An exposed β-strand poses a double chemical problem for a binder: its backbone offers hydrogen bonds with strict geometry, while its side chains need partners of matching shape and polarity. The site considered here, on a DUF4265 domain-containing protein from Arthrobacter, centres on a strand rich in leucine and valine, flanked by helices bearing acidic residues. The binder is a 125-residue nanobody. All structures and binding outcomes described here are computed, and none is measured.

Target sequence: MSASWRDGLPAEVLADIDTLFGTGLGVAQEQLADHGAFLPAALVTTHDGGLRLVVVSPDDLDAEAAEVNVDGMIEDLYATLRQERGDFRAVAVISDIFLPEEDADAIQIAVEHSTGVAVSAIQPYHHDDDGKWSYPDPFVDPQERLVWPDAVEEAGPAEG

Starting nanobody: EVQLVESGGGLVQPGGSLTLSCAASGFTFSRNTMAWYRQAPGKKRELVAGIPSNGLTLYMDSVKGRFTISRDNAKNSVYLQMNSLRAEDTAVYYCATDRPVGNIQTLDLNDGDLWGQGTLVTVSS

Numbering is sequential along each chain and follows no antibody scheme. In the starting model, binder CDR3 residues Asn103, Gln105, Leu107 and Leu109 pair backbone to backbone with target Ser57, Val55, Leu53 and Leu51, respectively, and CDR2 rests alongside. Each round makes one change to the template, the best binder design up to that point.

## Round 1: L109R

Should the binder carry L109R, its predicted affinity holds about steady. Like leucine, binder Arg109 pairs with the backbone of target Leu51 and lies against that residue. The aliphatic stem of arginine can probably stand in for leucine here. The template keeps Leu109.

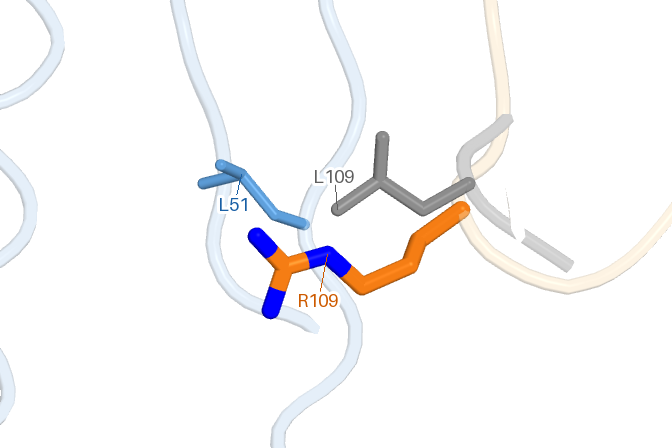
L109R beside target Leu51, with the old side chain in gray, the new one in orange and the target in blue. Dashes in these pictures mark polar contacts in a single prediction; some don't hold up in repeat predictions, and the text doesn't count them.

## Round 2: L107E

With L107E in place, the binder is predicted to underperform the template by a wide margin. Binder Leu107 shares a backbone hydrogen bond with target Leu53, but the variant cannot be placed reliably, so its contacts are unknown. A carboxylate may be costly beside this nonpolar stretch of strand. The change is dropped.

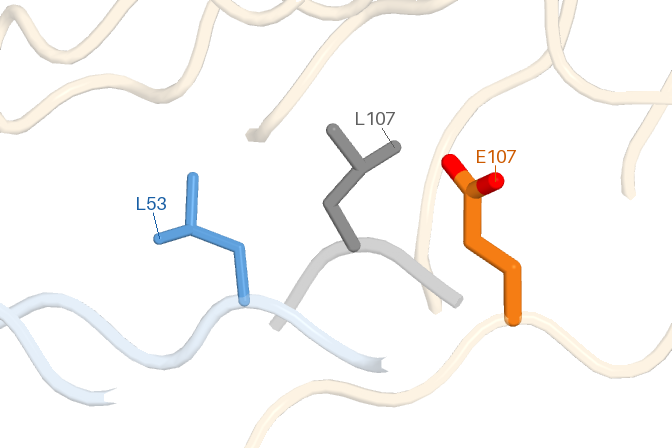
L107E laid onto the template's pose, near target Leu53.

## Round 3: Q105N

The Q105N change seems to help predicted binding greatly. Binder Asn105 keeps the backbone pairing with target Val55 and the hydrogen bond to target Ser57, though it no longer leans on Val55 as glutamine does. Elsewhere, binder Lys64 gains a salt bridge to target Glu30, binder Asn110 bonds to the backbone of target Leu51, and binder Leu109 replaces Thr106 against target Arg52. Binder Leu56 leaves target Leu53.

An amide shorter by one methylene may reach its partner while letting the whole nanobody settle more favorably. This variant becomes the template.

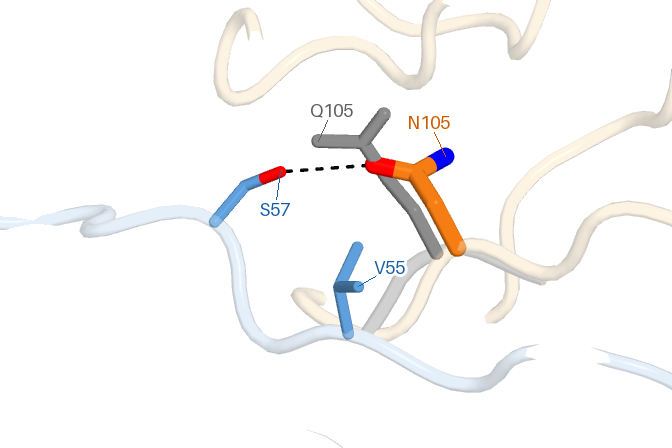
Q105N with target Val55 and Ser57.

## Round 4: S53W

For the S53W variant, the modelled interface binds far worse. Binder Ser53, in CDR2, hydrogen-bonds to target Ser57. Tryptophan instead bonds to the backbone of target Val56 and spreads over target Val56, Ser57, Pro58 and Leu61.

Binder Arg31 and the backbone of binder Asn103 also gain contacts, but the hydrogen bonds from binder Asn103 to target Asp76 and from binder Asn105 to target Ser57 disappear. The indole apparently disrupts polar interactions worth more than the surface it covers. Serine stays.

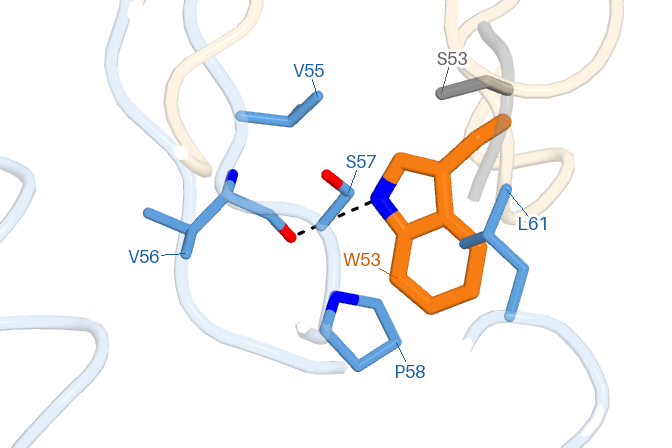
S53W with target Val55, Val56, Ser57, Pro58 and Leu61.

## Round 5: N105M

The binder with N105M is a much weaker predicted hit than the template. Binder Met105 retains the backbone pairing with target Val55 and rests against target Val55 and Ser57, but the hydrogen bond to Ser57 is gone. So is the salt bridge from binder Lys64 to target Glu30. Nonpolar contact seems a poor substitute for the amide, and asparagine is retained.

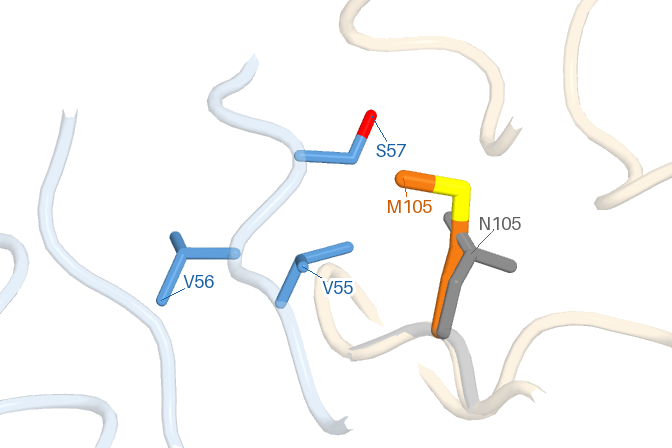
N105M with target Val55, Val56 and Ser57.

## Round 6: L109P

Should the binder carry L109P, its affinity is expected to fall sharply. Binder Leu109 pairs with the backbone of target Leu51 and touches target Leu51 and Arg52, whereas the variant has no dependable bound arrangement. Proline lacks an amide hydrogen and restricts the backbone, either of which could break the strand pairing. The template is unchanged.

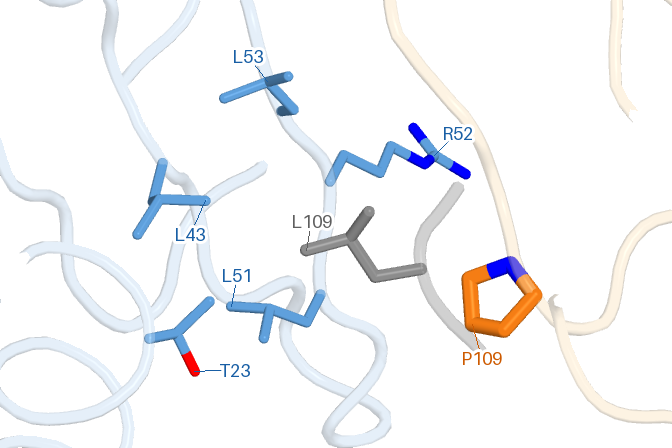
L109P superimposed on the template's pose, with target Thr23, Leu43, Leu51, Arg52 and Leu53.

## Round 7: N54F

With N54F in place, the binder underperforms the template in the prediction. Binder Asn54, in CDR2, contacts target Val55, and phenylalanine extends that contact across target Val56, Ser57 and Pro58. However, binder Asn105 loses its hydrogen bond to target Ser57. As in round 4, an aromatic ring in CDR2 appears to crowd this polar partner. The change is not kept.

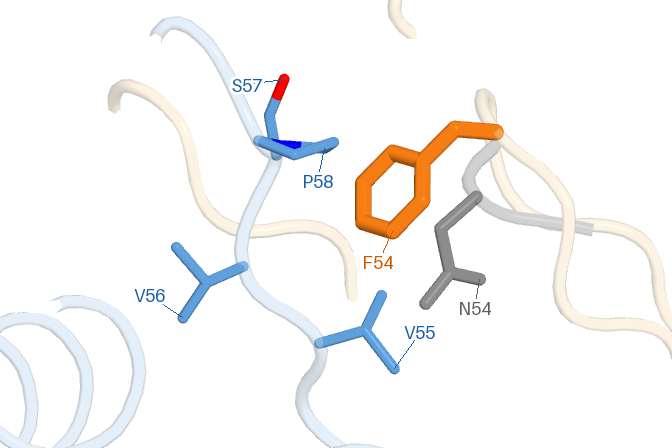
N54F with target Val55, Val56, Ser57 and Pro58.

## Round 8: I104M

The I104M change seems to hurt computed binding. Binder Ile104, in CDR3, sits against target Val56 and Thr80, and methionine also reaches target Val54, Asp76 and Leu77. Binder Val101 now meets target Glu84, and binder Asp113 forms a salt bridge with target Arg52.

Against these gains, binder Ser53 and Asn103 lose their hydrogen bonds with target Ser57, and Asn103 also releases target Asp76. The longer side chain may shift the loop away from its polar partners. Isoleucine stays.

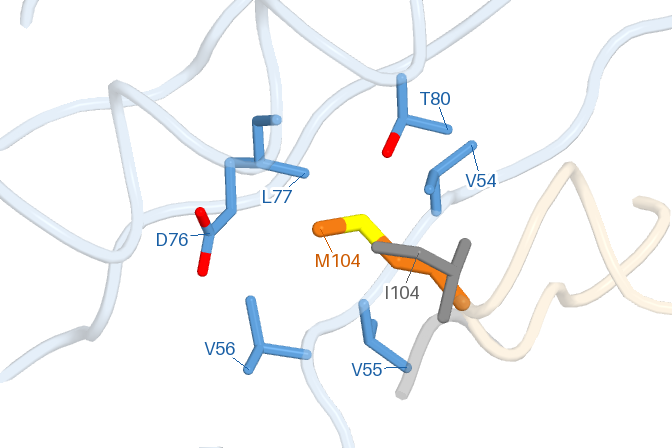
I104M with target Val54, Val55, Val56, Asp76, Leu77 and Thr80.

## Round 9: N103M

For the N103M variant, the interface is predicted to bind far worse. Binder Asn103 pairs with the backbone of target Ser57 and hydrogen-bonds to target Asp76. The variant's position on the target is uncertain, but a methionine side chain cannot donate a hydrogen bond to a carboxylate, which plausibly contributes. The template keeps asparagine.

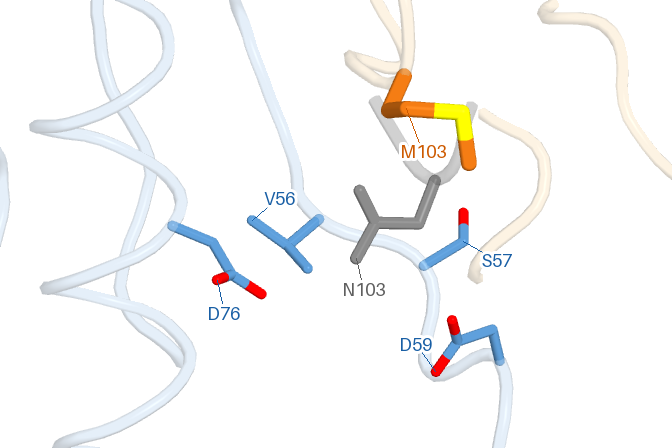
N103M laid onto the template's pose, with target Val56, Ser57, Asp59 and Asp76.

## Round 10: V101R

The binder with V101R is a stronger predicted hit than the template. Binder Val101, in CDR3, makes no consistent contact with the target. Arginine lies against target Glu84, on a helix, and forms a salt bridge with it. The long cationic side chain probably helps by reaching an unused acidic partner without displacing other contacts. The new template carries Q105N+V101R.

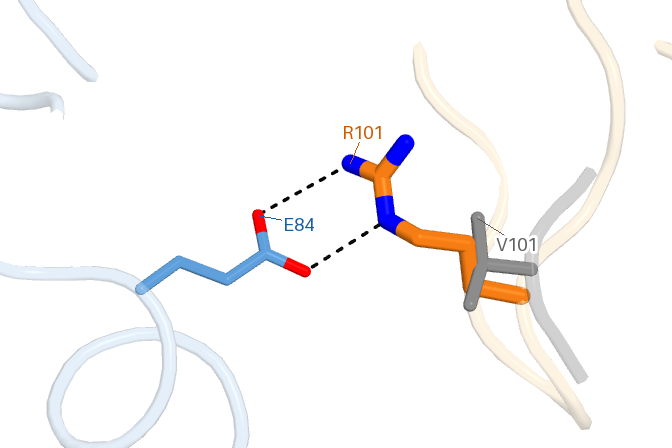
V101R with target Glu84.

## Round 11: L109V

Should the binder carry L109V, its computed affinity falls steeply. Binder Val109 preserves both the backbone pairing and the nonpolar contact with target Leu51. Binder Thr106 regains contact with target Arg52, while binder Asn110 loses its hydrogen bond to the target Leu51 backbone.

Since arginine is tolerated at this position, valine's short, β-branched shape may be the difficulty, although these modest differences do not fully explain so large a drop. Leucine is retained.

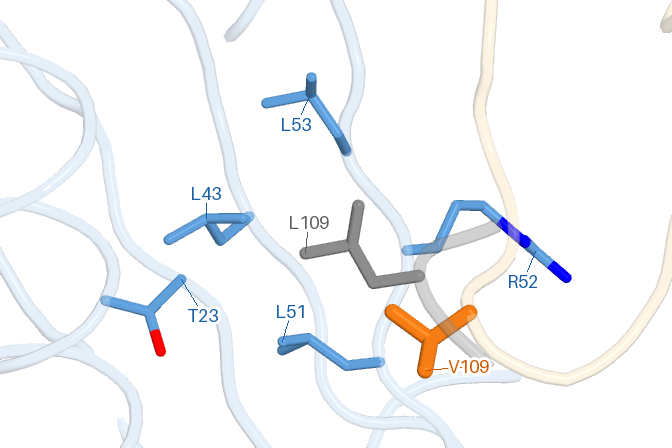
L109V with target Thr23, Leu43, Leu51, Arg52 and Leu53.

## Round 12: T57A

With T57A in place, the binder is expected to fall far short of the template. Binder Thr57, in CDR2, only grazes target Gln31. Alanine hydrogen-bonds to that residue through its backbone, and binder Leu56 gains contact with target His35. These contacts do not explain the result; threonine may instead support the shape of CDR2. The change is discarded.

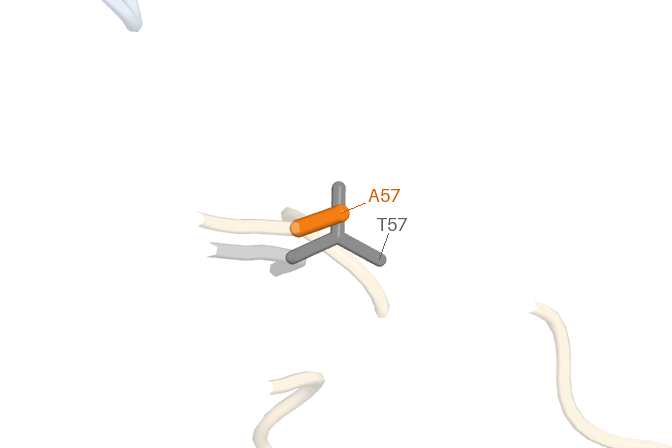
T57A, with no target residue near enough to be drawn.

## Round 13: N105Q

The N105Q change seems to hurt predicted binding. It restores the starting glutamine, which, like asparagine, pairs with the backbone of target Val55 and hydrogen-bonds to target Ser57. Farther away, binder Lys64 loses its close packing against target Glu30. The direction agrees with round 3, though the effect is smaller, and suggests that side-chain length matters even when the hydrogen bonds persist. Asparagine stays.

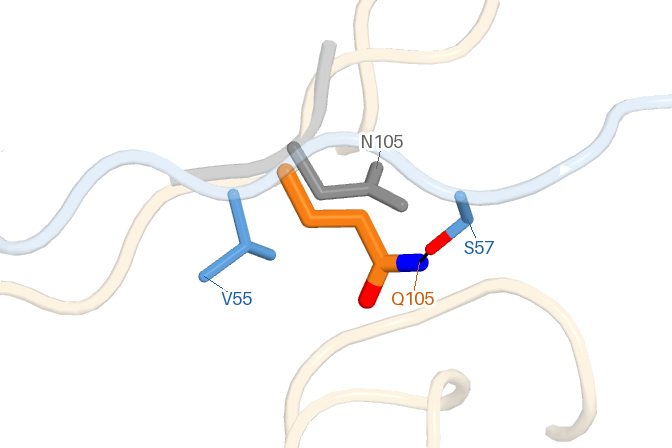
N105Q with target Val55 and Ser57.

## Round 14: G102Y

For the G102Y variant, the computed interface binds much worse. Binder Gly102 has no persistent target contact, and the variant yields no trustworthy placement. Glycine may permit a CDR3 bend that tyrosine disfavors, or there may be no room for a ring. The template keeps glycine.

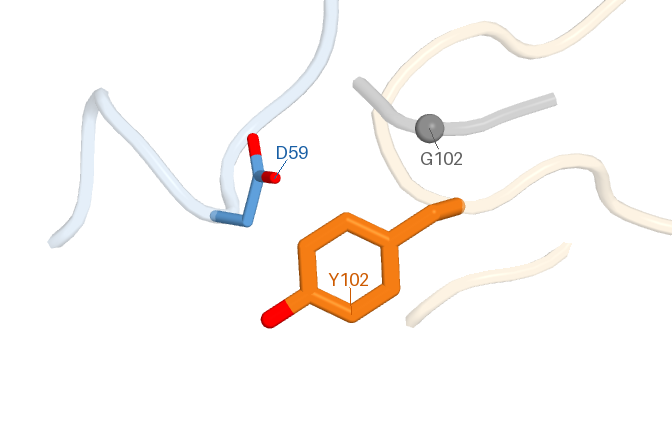
G102Y with target Asp59.

## Round 15: S53W

The binder with S53W, now alongside Arg101, is a far weaker predicted hit than the template. Tryptophan again trades serine's hydrogen bond to target Ser57 for one to the target Val56 backbone, and covers target Val56, Ser57, Pro58 and Leu61. Binder Asn103 gains contact with target Ser57 but loses its bond to target Asp76, and binder Asn105 loses its bond to target Ser57. The repetition supports the inference that bulk here disturbs the polar network. The change is dropped.

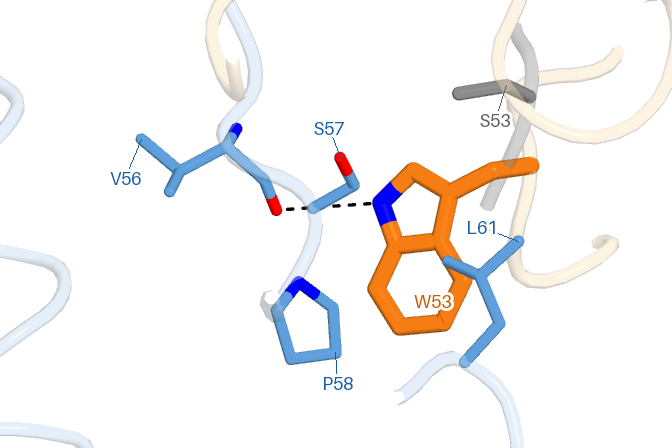
S53W with target Val56, Ser57, Pro58 and Leu61.

## Round 16: L107Y

Should the binder carry L107Y, its predicted affinity drops greatly. Binder Leu107 pairs with the backbone of target Leu53, while the tyrosine variant's binding geometry is unresolved. Both glutamate and tyrosine fare poorly, which suggests a need for a moderately sized aliphatic side chain, although the backbone contact alone does not show why. Leucine remains.

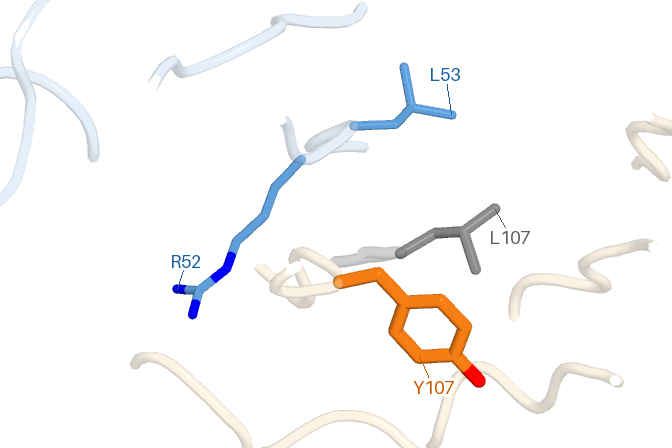
L107Y superimposed on the template's pose, with target Arg52 and Leu53.

## Round 17: N105Y

With N105Y in place, the binder is predicted to underperform the template severely. Binder Tyr105 keeps the backbone pairing with target Val55 but rests against target Ser57 without hydrogen-bonding to it. As with methionine, surface contact apparently cannot replace a short amide. The template is unchanged.

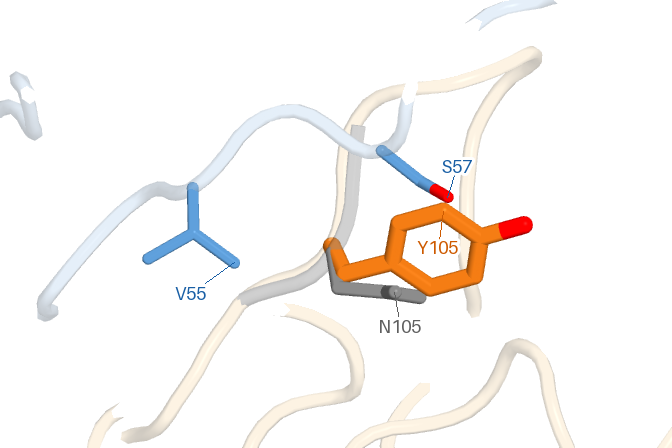
N105Y with target Val55 and Ser57.

## The final design and the target's preferences

The best design overall is Q105N+V101R. It is predicted to bind far better than the starting nanobody, and its interface is modelled with confidence.

Final nanobody: EVQLVESGGGLVQPGGSLTLSCAASGFTFSRNTMAWYRQAPGKKRELVAGIPSNGLTLYMDSVKGRFTISRDNAKNSVYLQMNSLRAEDTAVYYCATDRPRGNINTLDLNDGDLWGQGTLVTVSS

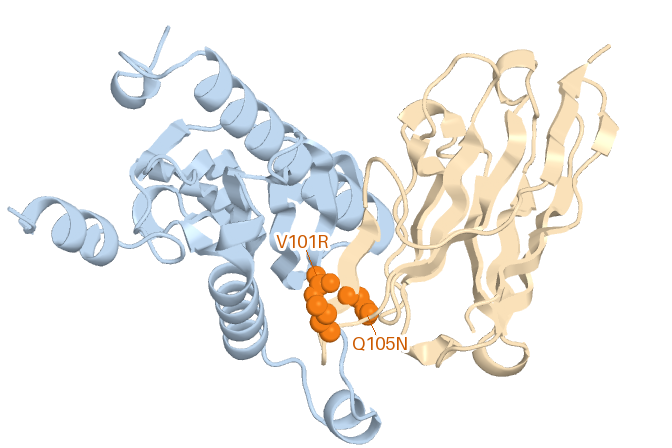
The final complex, with the target in pale blue, the binder in pale orange and the side chains changed by Q105N+V101R as orange spheres.

The predictions favor a CDR3 that pairs with the target backbone from Leu51 to Ser57 through binder positions 103, 105, 107 and 109. Among the residues tried, asparagine is preferred at binder 103 and 105, where it bonds to target Asp76 and Ser57, respectively. Isoleucine suits binder 104, between the target's strand and helix, and leucine suits 107. Binder 109 accepts leucine or arginine. In CDR2, small polar residues are favored at 53 and 54, with binder Ser53 also bonding to target Ser57.

Around this core, the models favor complementary charge. Binder Arg101 pairs with target Glu84, the only salt bridge whose added residue is tested directly. Binder Arg31, Lys64 and Asp108 likewise meet target Asp59, Glu30 and Arg52, respectively.

On the binder, the predictions argue against aromatic residues at 53 and 54, methionine at 103 and 104, longer side chains at 105, glutamate or tyrosine at 107, and proline or valine at 109. They also favor keeping binder Thr57 and Gly102, despite their scant contact with the target. Above all, they disfavor added surface contact that costs the hydrogen bonds to target Ser57 and Asp76.